Scientist: Which surface does this minibinder cover on the glycine cleavage system transcriptional repressor from Pseudomonadota?

The target sequence is: MNHLLALTVITNDRPGVVELLAATITQNHGNWLESSMSHLAGKFAGILLVSVADHDRDALMDALEALAASGLRITIENAALSMEESKDHTCSKHSSKTPSGQKVGISVTSNDRPGIVGEITKILANQSVNVEELSTYCDNAAMSGEALFHLRASLDLPVNLGPEDLQLSLEGLSDDLIVEFDPPGSN

The starting binder is: GIQELIALYHGLFRRALRGFIRADAEYHAASPEDYKRKDYLWNLEYDYHEASRAYHATYLALKELAQ

Co-folded model of the target and the binder:
């Protein structure tokens, strides 16, 4: 039997925070499902839904609580209800004069599998990519019914990383993982 | 060589897969009342899905031959 846990996360802005959260969930046999996260008032914050088997739940909750030593404030609830609200506010003004490269929006689509968020965010962290916004969801393809995982993110690339190089790195995770950039002129 | 064919069919597979994903996204975004558009998109999704499966099978077969 699986439990659904609703997490609220607030952390001071630092590289690799999403990767740390994803790795903790994967290492403790959780599956990262829906999420919506962004920068807010100099912090990275959001909500996410995680599934975990009954016998793994307490270990996962302990590991998530231990992330407070790393600066991640996590509130955990047993979810019986879907979250109706989303937070959508600009985290403007603090991305100033750092030698930032270009800002890109990406969409990642893949067959759904455990650990996919952790694999994606690990590549982002290893390439020094800053995540401004992140959302994930799963749905089913209309004609085939197969489960598809979707991730959308707003990213700040470092000056020495081209979007094409990032795309190649992410698509190397599996044959069925597709990365697309936001359409031209919508940036 | 065989490595060039592997790369070619991987690219064909991924192009078709991208078409499938885009058609499916448009299907889900289309108005439920626009039956002609949804039917068109479903068939487009089907065509891309079938092409992607065929190209992927060839890619996998070429990879096996290269071992």
């Amino acid at each position: 039997m699986n439990h659904l846990l609703a997490l609220t996360v607030i952390t001071n802005d630092r590289p690799g925070v999403v990767e740390l959260l994803a790795a903790t969930i994967t290492q403790n046999h959780g599956n990262w499902l829906e999420s919506s996260m962004s920068h807010l008032a100099g912090k990275f914050a959001g909500i996410l839904l995680v599934s975990v088997a009954d016998h793994d739940r307490d270990a996962l909750m302990d590991a998530l609580e231990a992330l407070a030593a790393s600066g991640l404030r996590i509130t955990i609830e047993n979810a019986a209800l879907s979250m109706e609200e989303s937070k959508d506010h600009t985290c403007s003004k603090h991305s100033s004069k750092t030698p930032s490269g270009q800002k890109v929006g990406i969409s990642v689509t893949s067959n759904d599998r455990p650990g996919i968020v952790g694999e994606i965010t690990k590549i982002l962290a290893n390439q020094s990519v800053n995540v401004e916004e992140l959302s994930t969801y799963c749905d089913n393809a209309a004609m085939s019914g197969e489960a598809l995982f979707h991730l959308r993110a707003s990213l700040d690339l470092p000056v020495n990383l081209g979007p094409e190089d990032l795309q190649l790195s992410l698509e190397g995770l599996s044959d069925d993982l597709i990365v697309e950039f936001d359409p031209p002129g919508s940036n | 060589g065989i490595q060039e064919l592997i790369a070619l069919y991987h690219g064909l597979f991924r192009r078709a897969l991208r078409g499938f994903i885009r058609a499916d996204a448009e299907y889900h975004a289309a108005s439920p009342e626009d039956y002609k558009r949804k039917d068109y998109l479903w068939n487009l999704e089907y065509d891309y899905h079938e092409a992607s499966r065929a190209y992927h099978a060839t890619y996998l077969a070429l990879k096996e031959l290269a071992q």

Colleague: Its two helices cover a patch of strands, adjoining loops and part of a helix, where acidic and hydrophobic side chains mix. All structures and effects on binding here are computed rather than measured.

Scientist: What happens with binder edits R14I and W42Y?

Colleague: R14 forms a salt bridge with target E171 and hydrogen bonds to the backbone of D175 and L177, while W42 rests against target A142 and M143. Predicted binding is far weaker, and no reliable pose emerges. Losing arginine's network may explain this, though the edits aren't separated.

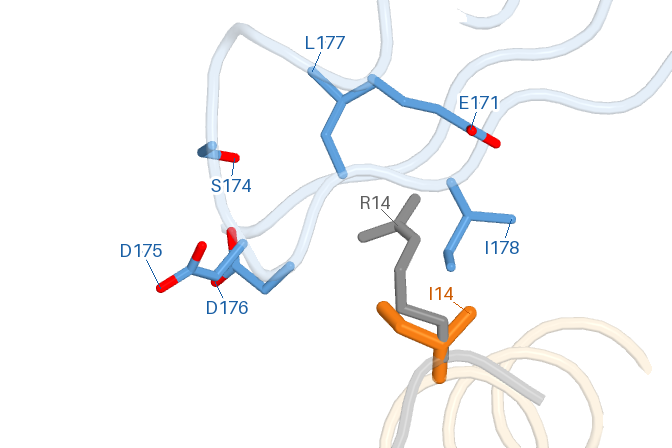
R14I near target E171, D175 and L177, with the old side chain gray, the new one orange and target residues blue. Dashes in these pictures mark polar contacts in a single prediction; some don't hold up in repeat predictions, and the text doesn't count them.

Scientist: And F13Y, again on the starting binder?

Colleague: F13 lies against target D175. The edit is predicted to be tolerated, without gain, and isn't kept. Tyrosine makes the same contact, so its hydroxyl apparently adds little.

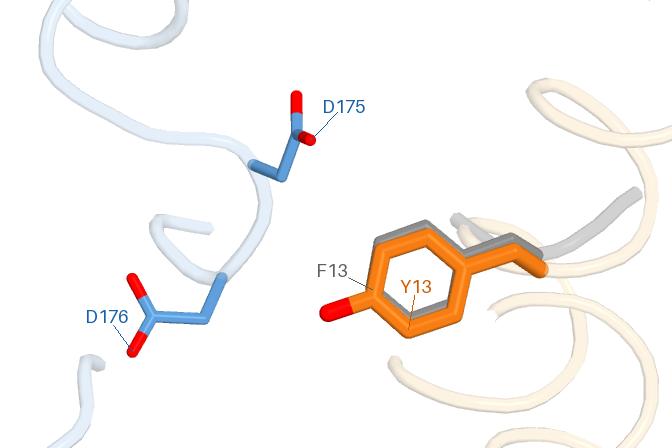
F13Y beside target D175 and D176.

Scientist: What about L17W?

Colleague: L17 touches target D176 and I178. Predicted affinity increases, and this variant becomes the working design. Tryptophan retains those contacts, reaches target N111 and L148, and hydrogen bonds to the D176 backbone. Its broad ring and NH donor probably suit this partly polar, partly hydrophobic patch.

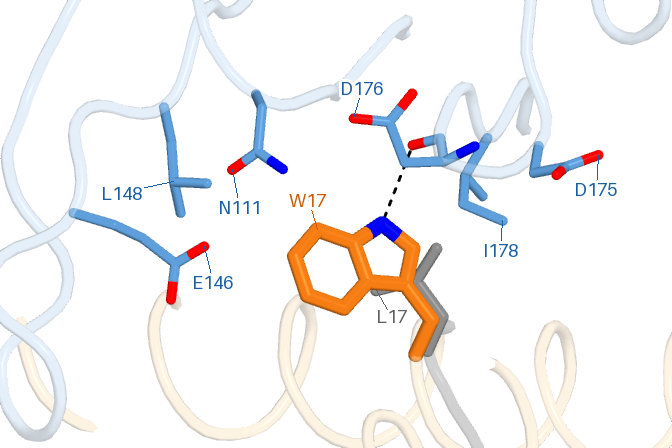
L17W among target N111, L148, D176 and I178.

Scientist: How do H56N and Y59K fare on the second helix?

Colleague: H56 hydrogen bonds to target D175, which Y59 only grazes. The pair is computed to be strongly unfavorable and is dropped. The binder can't be placed reliably, so contacts don't reveal which edit is responsible.

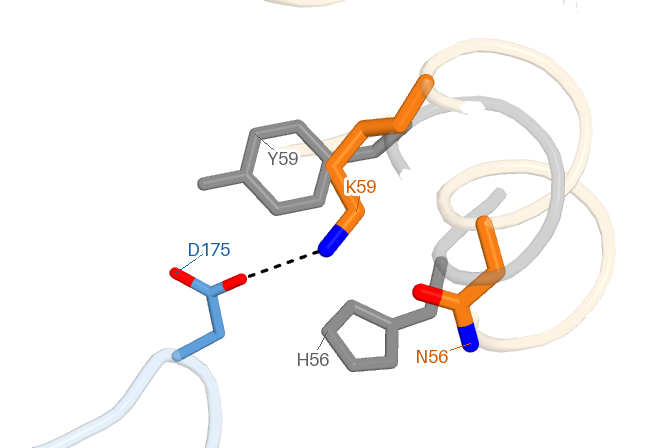
H56N and Y59K near target D175.

Scientist: What does R14F with E45D do?

Colleague: R14 holds target E171 and the nearby backbone, while E45 hydrogen bonds to the backbone of target A142 and M143. Predicted affinity decreases sharply, with no dependable pose, and neither edit stays. Phenylalanine can't supply arginine's polar bonds, and aspartate may be too short, so both sites could suffer.

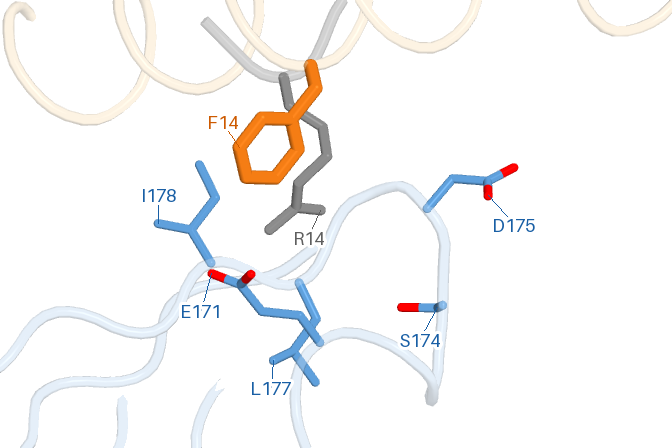
R14F near target E171, D175 and L177.

Scientist: And R14E alone?

Colleague: That reverses the charge of the residue pairing with target E171. It is predicted to be severely damaging and is discarded. E14 finds no lasting contact, and binder H10 and H28 lose their hydrogen bonds to the target. The acidic surroundings probably repel glutamate, and arginine's bonds look important, since every variant lacking them fares badly.

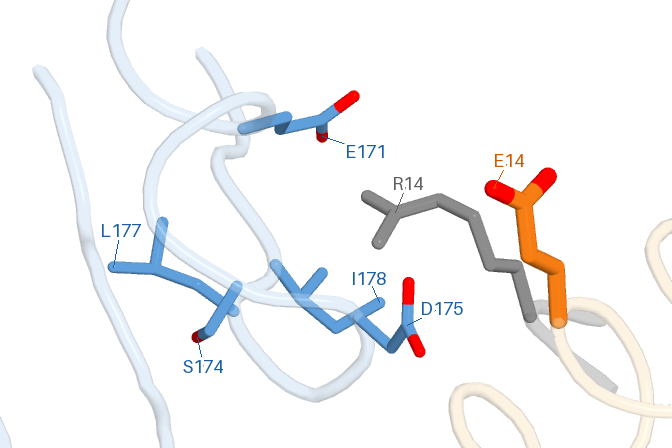
R14E near target E171, D175 and L177.

Scientist: What comes of I21V with Y27L?

Colleague: I21 sits against target strand residues T109 and I178, and Y27 against target A142. Predicted binding is weaker, so the working design stands. L27 still touches A142, but V21 reaches only T109. The shorter side chain may leave a gap, although losing the tyrosine ring could also matter.

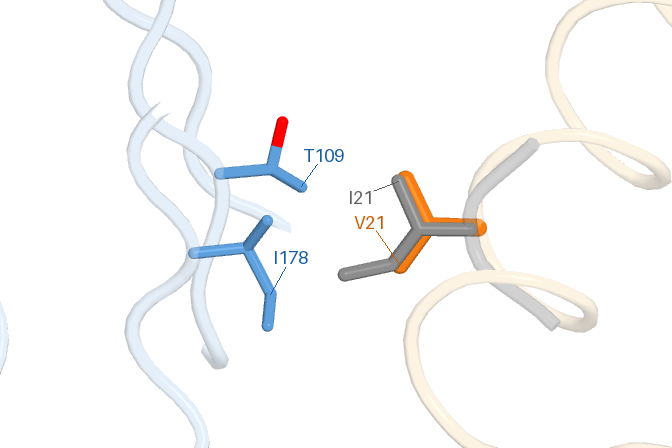
I21V beside target T109 and I178.

Scientist: Suppose the edit is W17H?

Colleague: W17 spans target N111, L148, D176 and I178. Histidine is computed to be unfavorable, so tryptophan stays. H17 preserves the D176 backbone hydrogen bond and the I178 contact but, like leucine, misses N111 and L148. That suggests tryptophan's reach matters beyond its hydrogen bond.

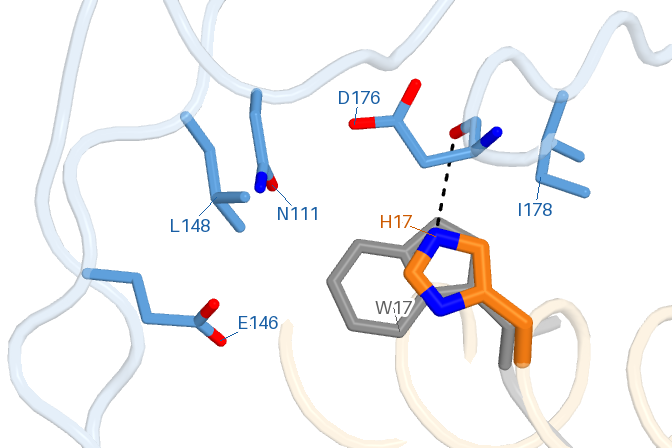
W17H among target N111, L148, D176 and I178.

Scientist: How about F20Y?

Colleague: F20 nestles against target A141, E146 and L148. Predicted affinity is essentially unchanged, and phenylalanine remains. Tyrosine keeps A141 and hydrogen bonds to target S144 and E146, but gives up packing against E146 and L148. The gains and losses plausibly cancel.

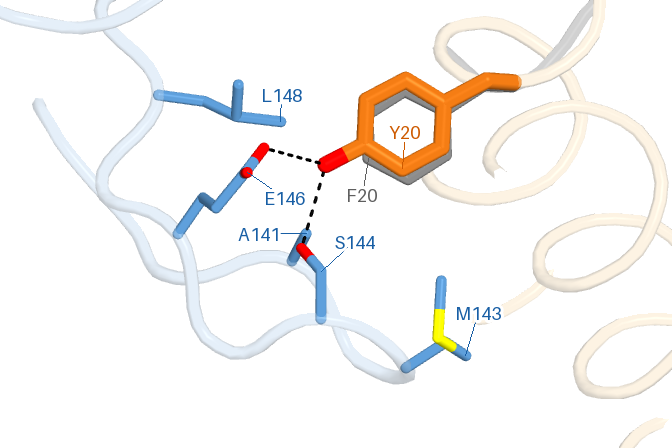
F20Y among target A141, S144, E146 and L148.

Scientist: And F13K together with E45D?

Colleague: F13 now touches target D175 and D176, and E45 bonds to the target loop backbone at A142 and M143. This variant is predicted to be damaging and is set aside. K13 gains a salt bridge with D176, but D45 only brushes the loop. The shorter acid's lost hydrogen bonds are a likely cause, though lysine may contribute.

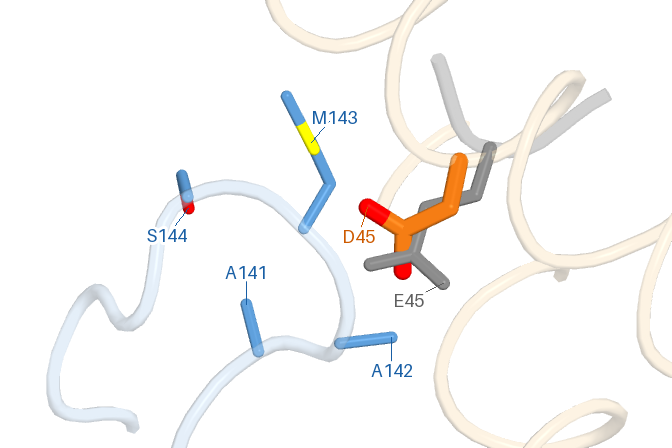
E45D beside target A142 and M143.

Scientist: What about F20W with E45A?

Colleague: F20 contacts target A141, E146 and L148, near the backbone that E45 holds. Predicted affinity decreases, and neither edit is kept. Tryptophan touches the same residues as phenylalanine, whereas alanine makes no stable contact. Suspicion again falls on losing E45, without isolating it.

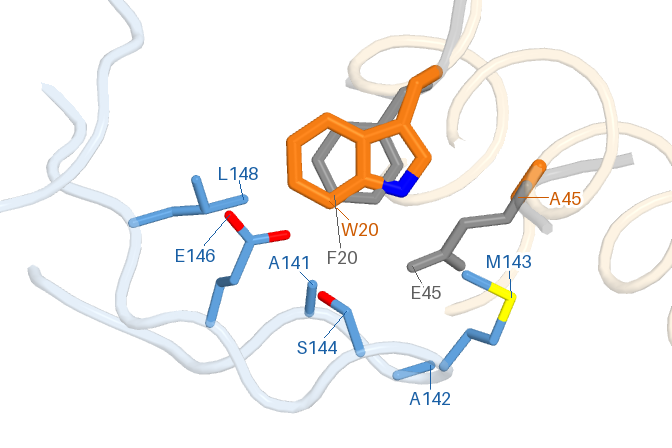
F20W and E45A around target A141, A142, M143, E146 and L148.

Scientist: What happens with H10F and H28K?

Colleague: H10 hydrogen bonds to target D175, and H28 to the backbone of target N140. The pair is predicted to be advantageous, and both edits join L17W in the working design. F10 lies against D175, while K28 keeps the backbone bond and adds a salt bridge with target D139. Either the packing or the charge pairing could account for the gain.

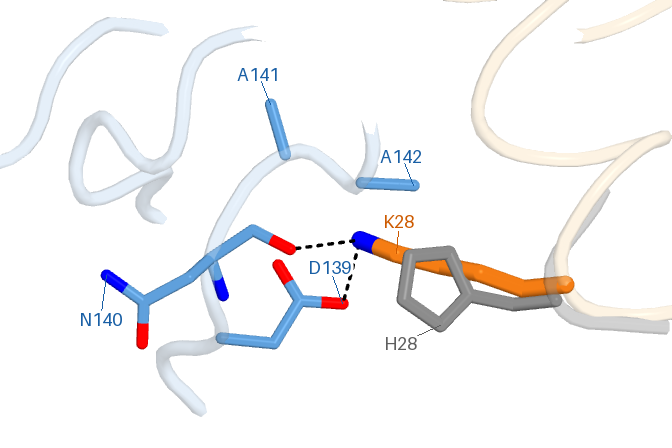
H28K beside target D139 and N140.

Scientist: And F13Y with G19N on that design?

Colleague: F13 touches target D175 and D176, while G19 has no persistent target contact. Predicted binding is about the same, so neither is adopted. Y13 touches only D175, and N19 stays out of contact, which probably explains its lack of effect.

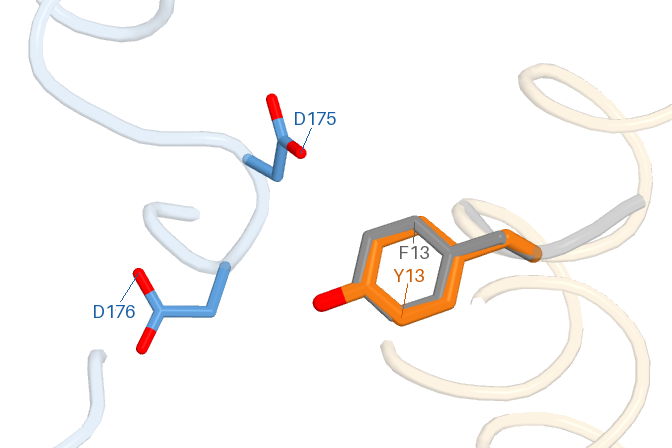
F13Y near target D175 and D176.

Scientist: What if F13Y comes with K28H?

Colleague: F13 has those same neighbors, and K28 engages target D139 and N140. The variant is computed to be neutral, leaving the working design unchanged. Y13 loses D176, and H28 keeps the N140 backbone bond without the salt bridge. That bridge therefore looks dispensable, hinting that H10F mattered in the earlier gain, although it never appears alone.

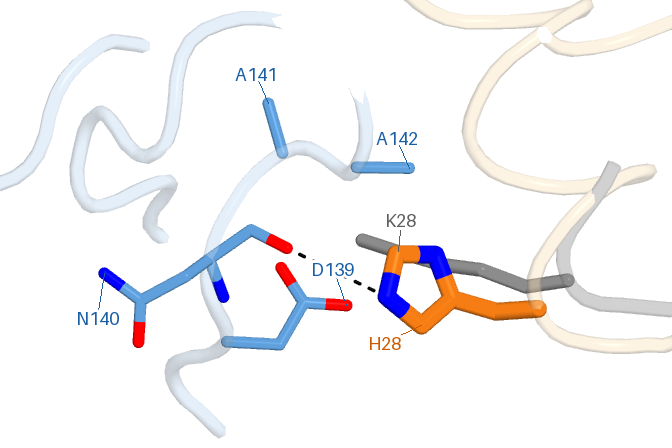
K28H beside target D139 and N140.

Scientist: How do D24F and E45I fare?

Colleague: D24 sits near the like charge of target D139, touches A141 and hydrogen bonds to the A142 backbone. E45 bonds to that same loop. Predicted binding is weaker, and the pair is dropped. F24 rests against target D139 and L148, and I45 against M143, but their backbone bonds are gone. Hydrophobic contact and relief of charge repulsion apparently don't compensate.

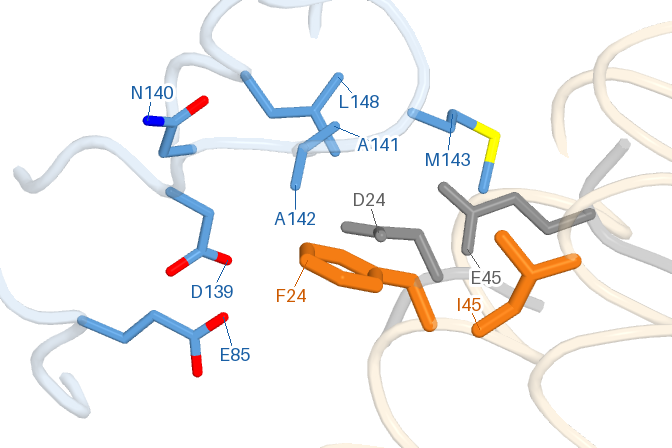
D24F and E45I around target D139, A142, M143 and L148.

Scientist: And F13Y by itself on the working design?

Colleague: F13 still meets target D175 and D176. The edit is predicted to be tolerated, with no advantage, and isn't retained. Tyrosine contacts only D175, suggesting that either ring serves here.

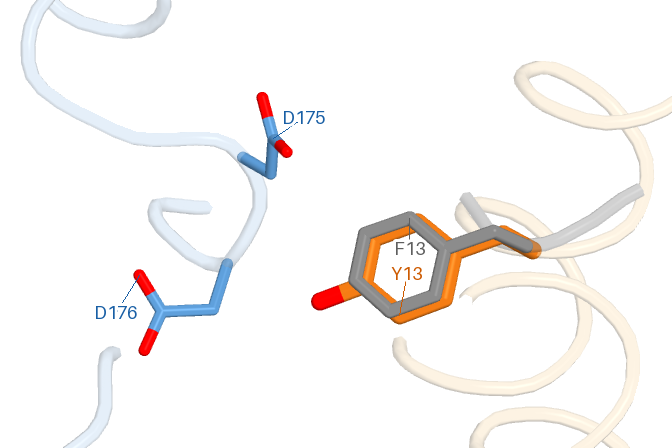
F13Y alongside target D175 and D176.

Scientist: Which design is best overall?

Colleague: The one carrying H10F, L17W and H28K. Its interface is modelled with confidence, and its predicted binding is far stronger than the starting binder's.

Its sequence is: GIQELIALYFGLFRRAWRGFIRADAEYKAASPEDYKRKDYLWNLEYDYHEASRAYHATYLALKELAQ

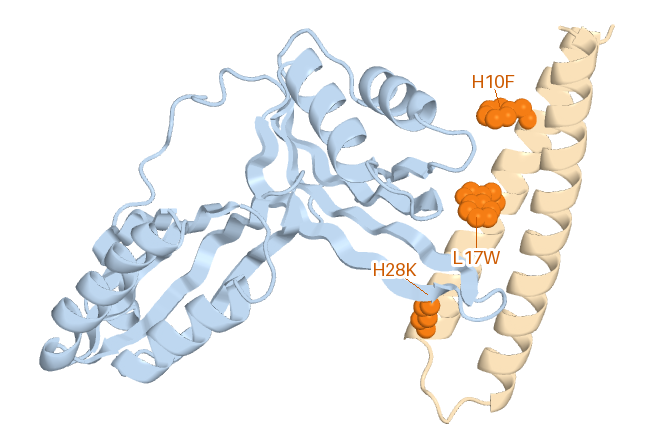
The whole final complex, with the target pale blue, the binder pale orange and the side chains changed by H10F, L17W and H28K as orange spheres.

Scientist: So what does this target want from a binder?

Colleague: The predictions favor side chains that reach its exposed backbone, supported by broad packing. On the binder's first helix, that means arginine at 14 for target E171 and the D175 and L177 backbone, and tryptophan at 17 to span target N111, D176 and I178. They also favor phenylalanine at 10 alongside lysine or histidine at 28, either of which bonds to the target N140 backbone. Positions 13 and 20 accept phenylalanine or tyrosine.

On the second helix, they favor glutamate at 45, long enough to reach the backbone of target A142 and M143, though that evidence comes from paired edits. With the same caution, they favor keeping binder I21, D24, Y27, H56 and Y59. They argue against replacing R14, shrinking W17, or trading backbone hydrogen bonds for hydrophobic bulk, and even on this acidic surface an extra salt bridge is no guarantee of stronger predicted binding.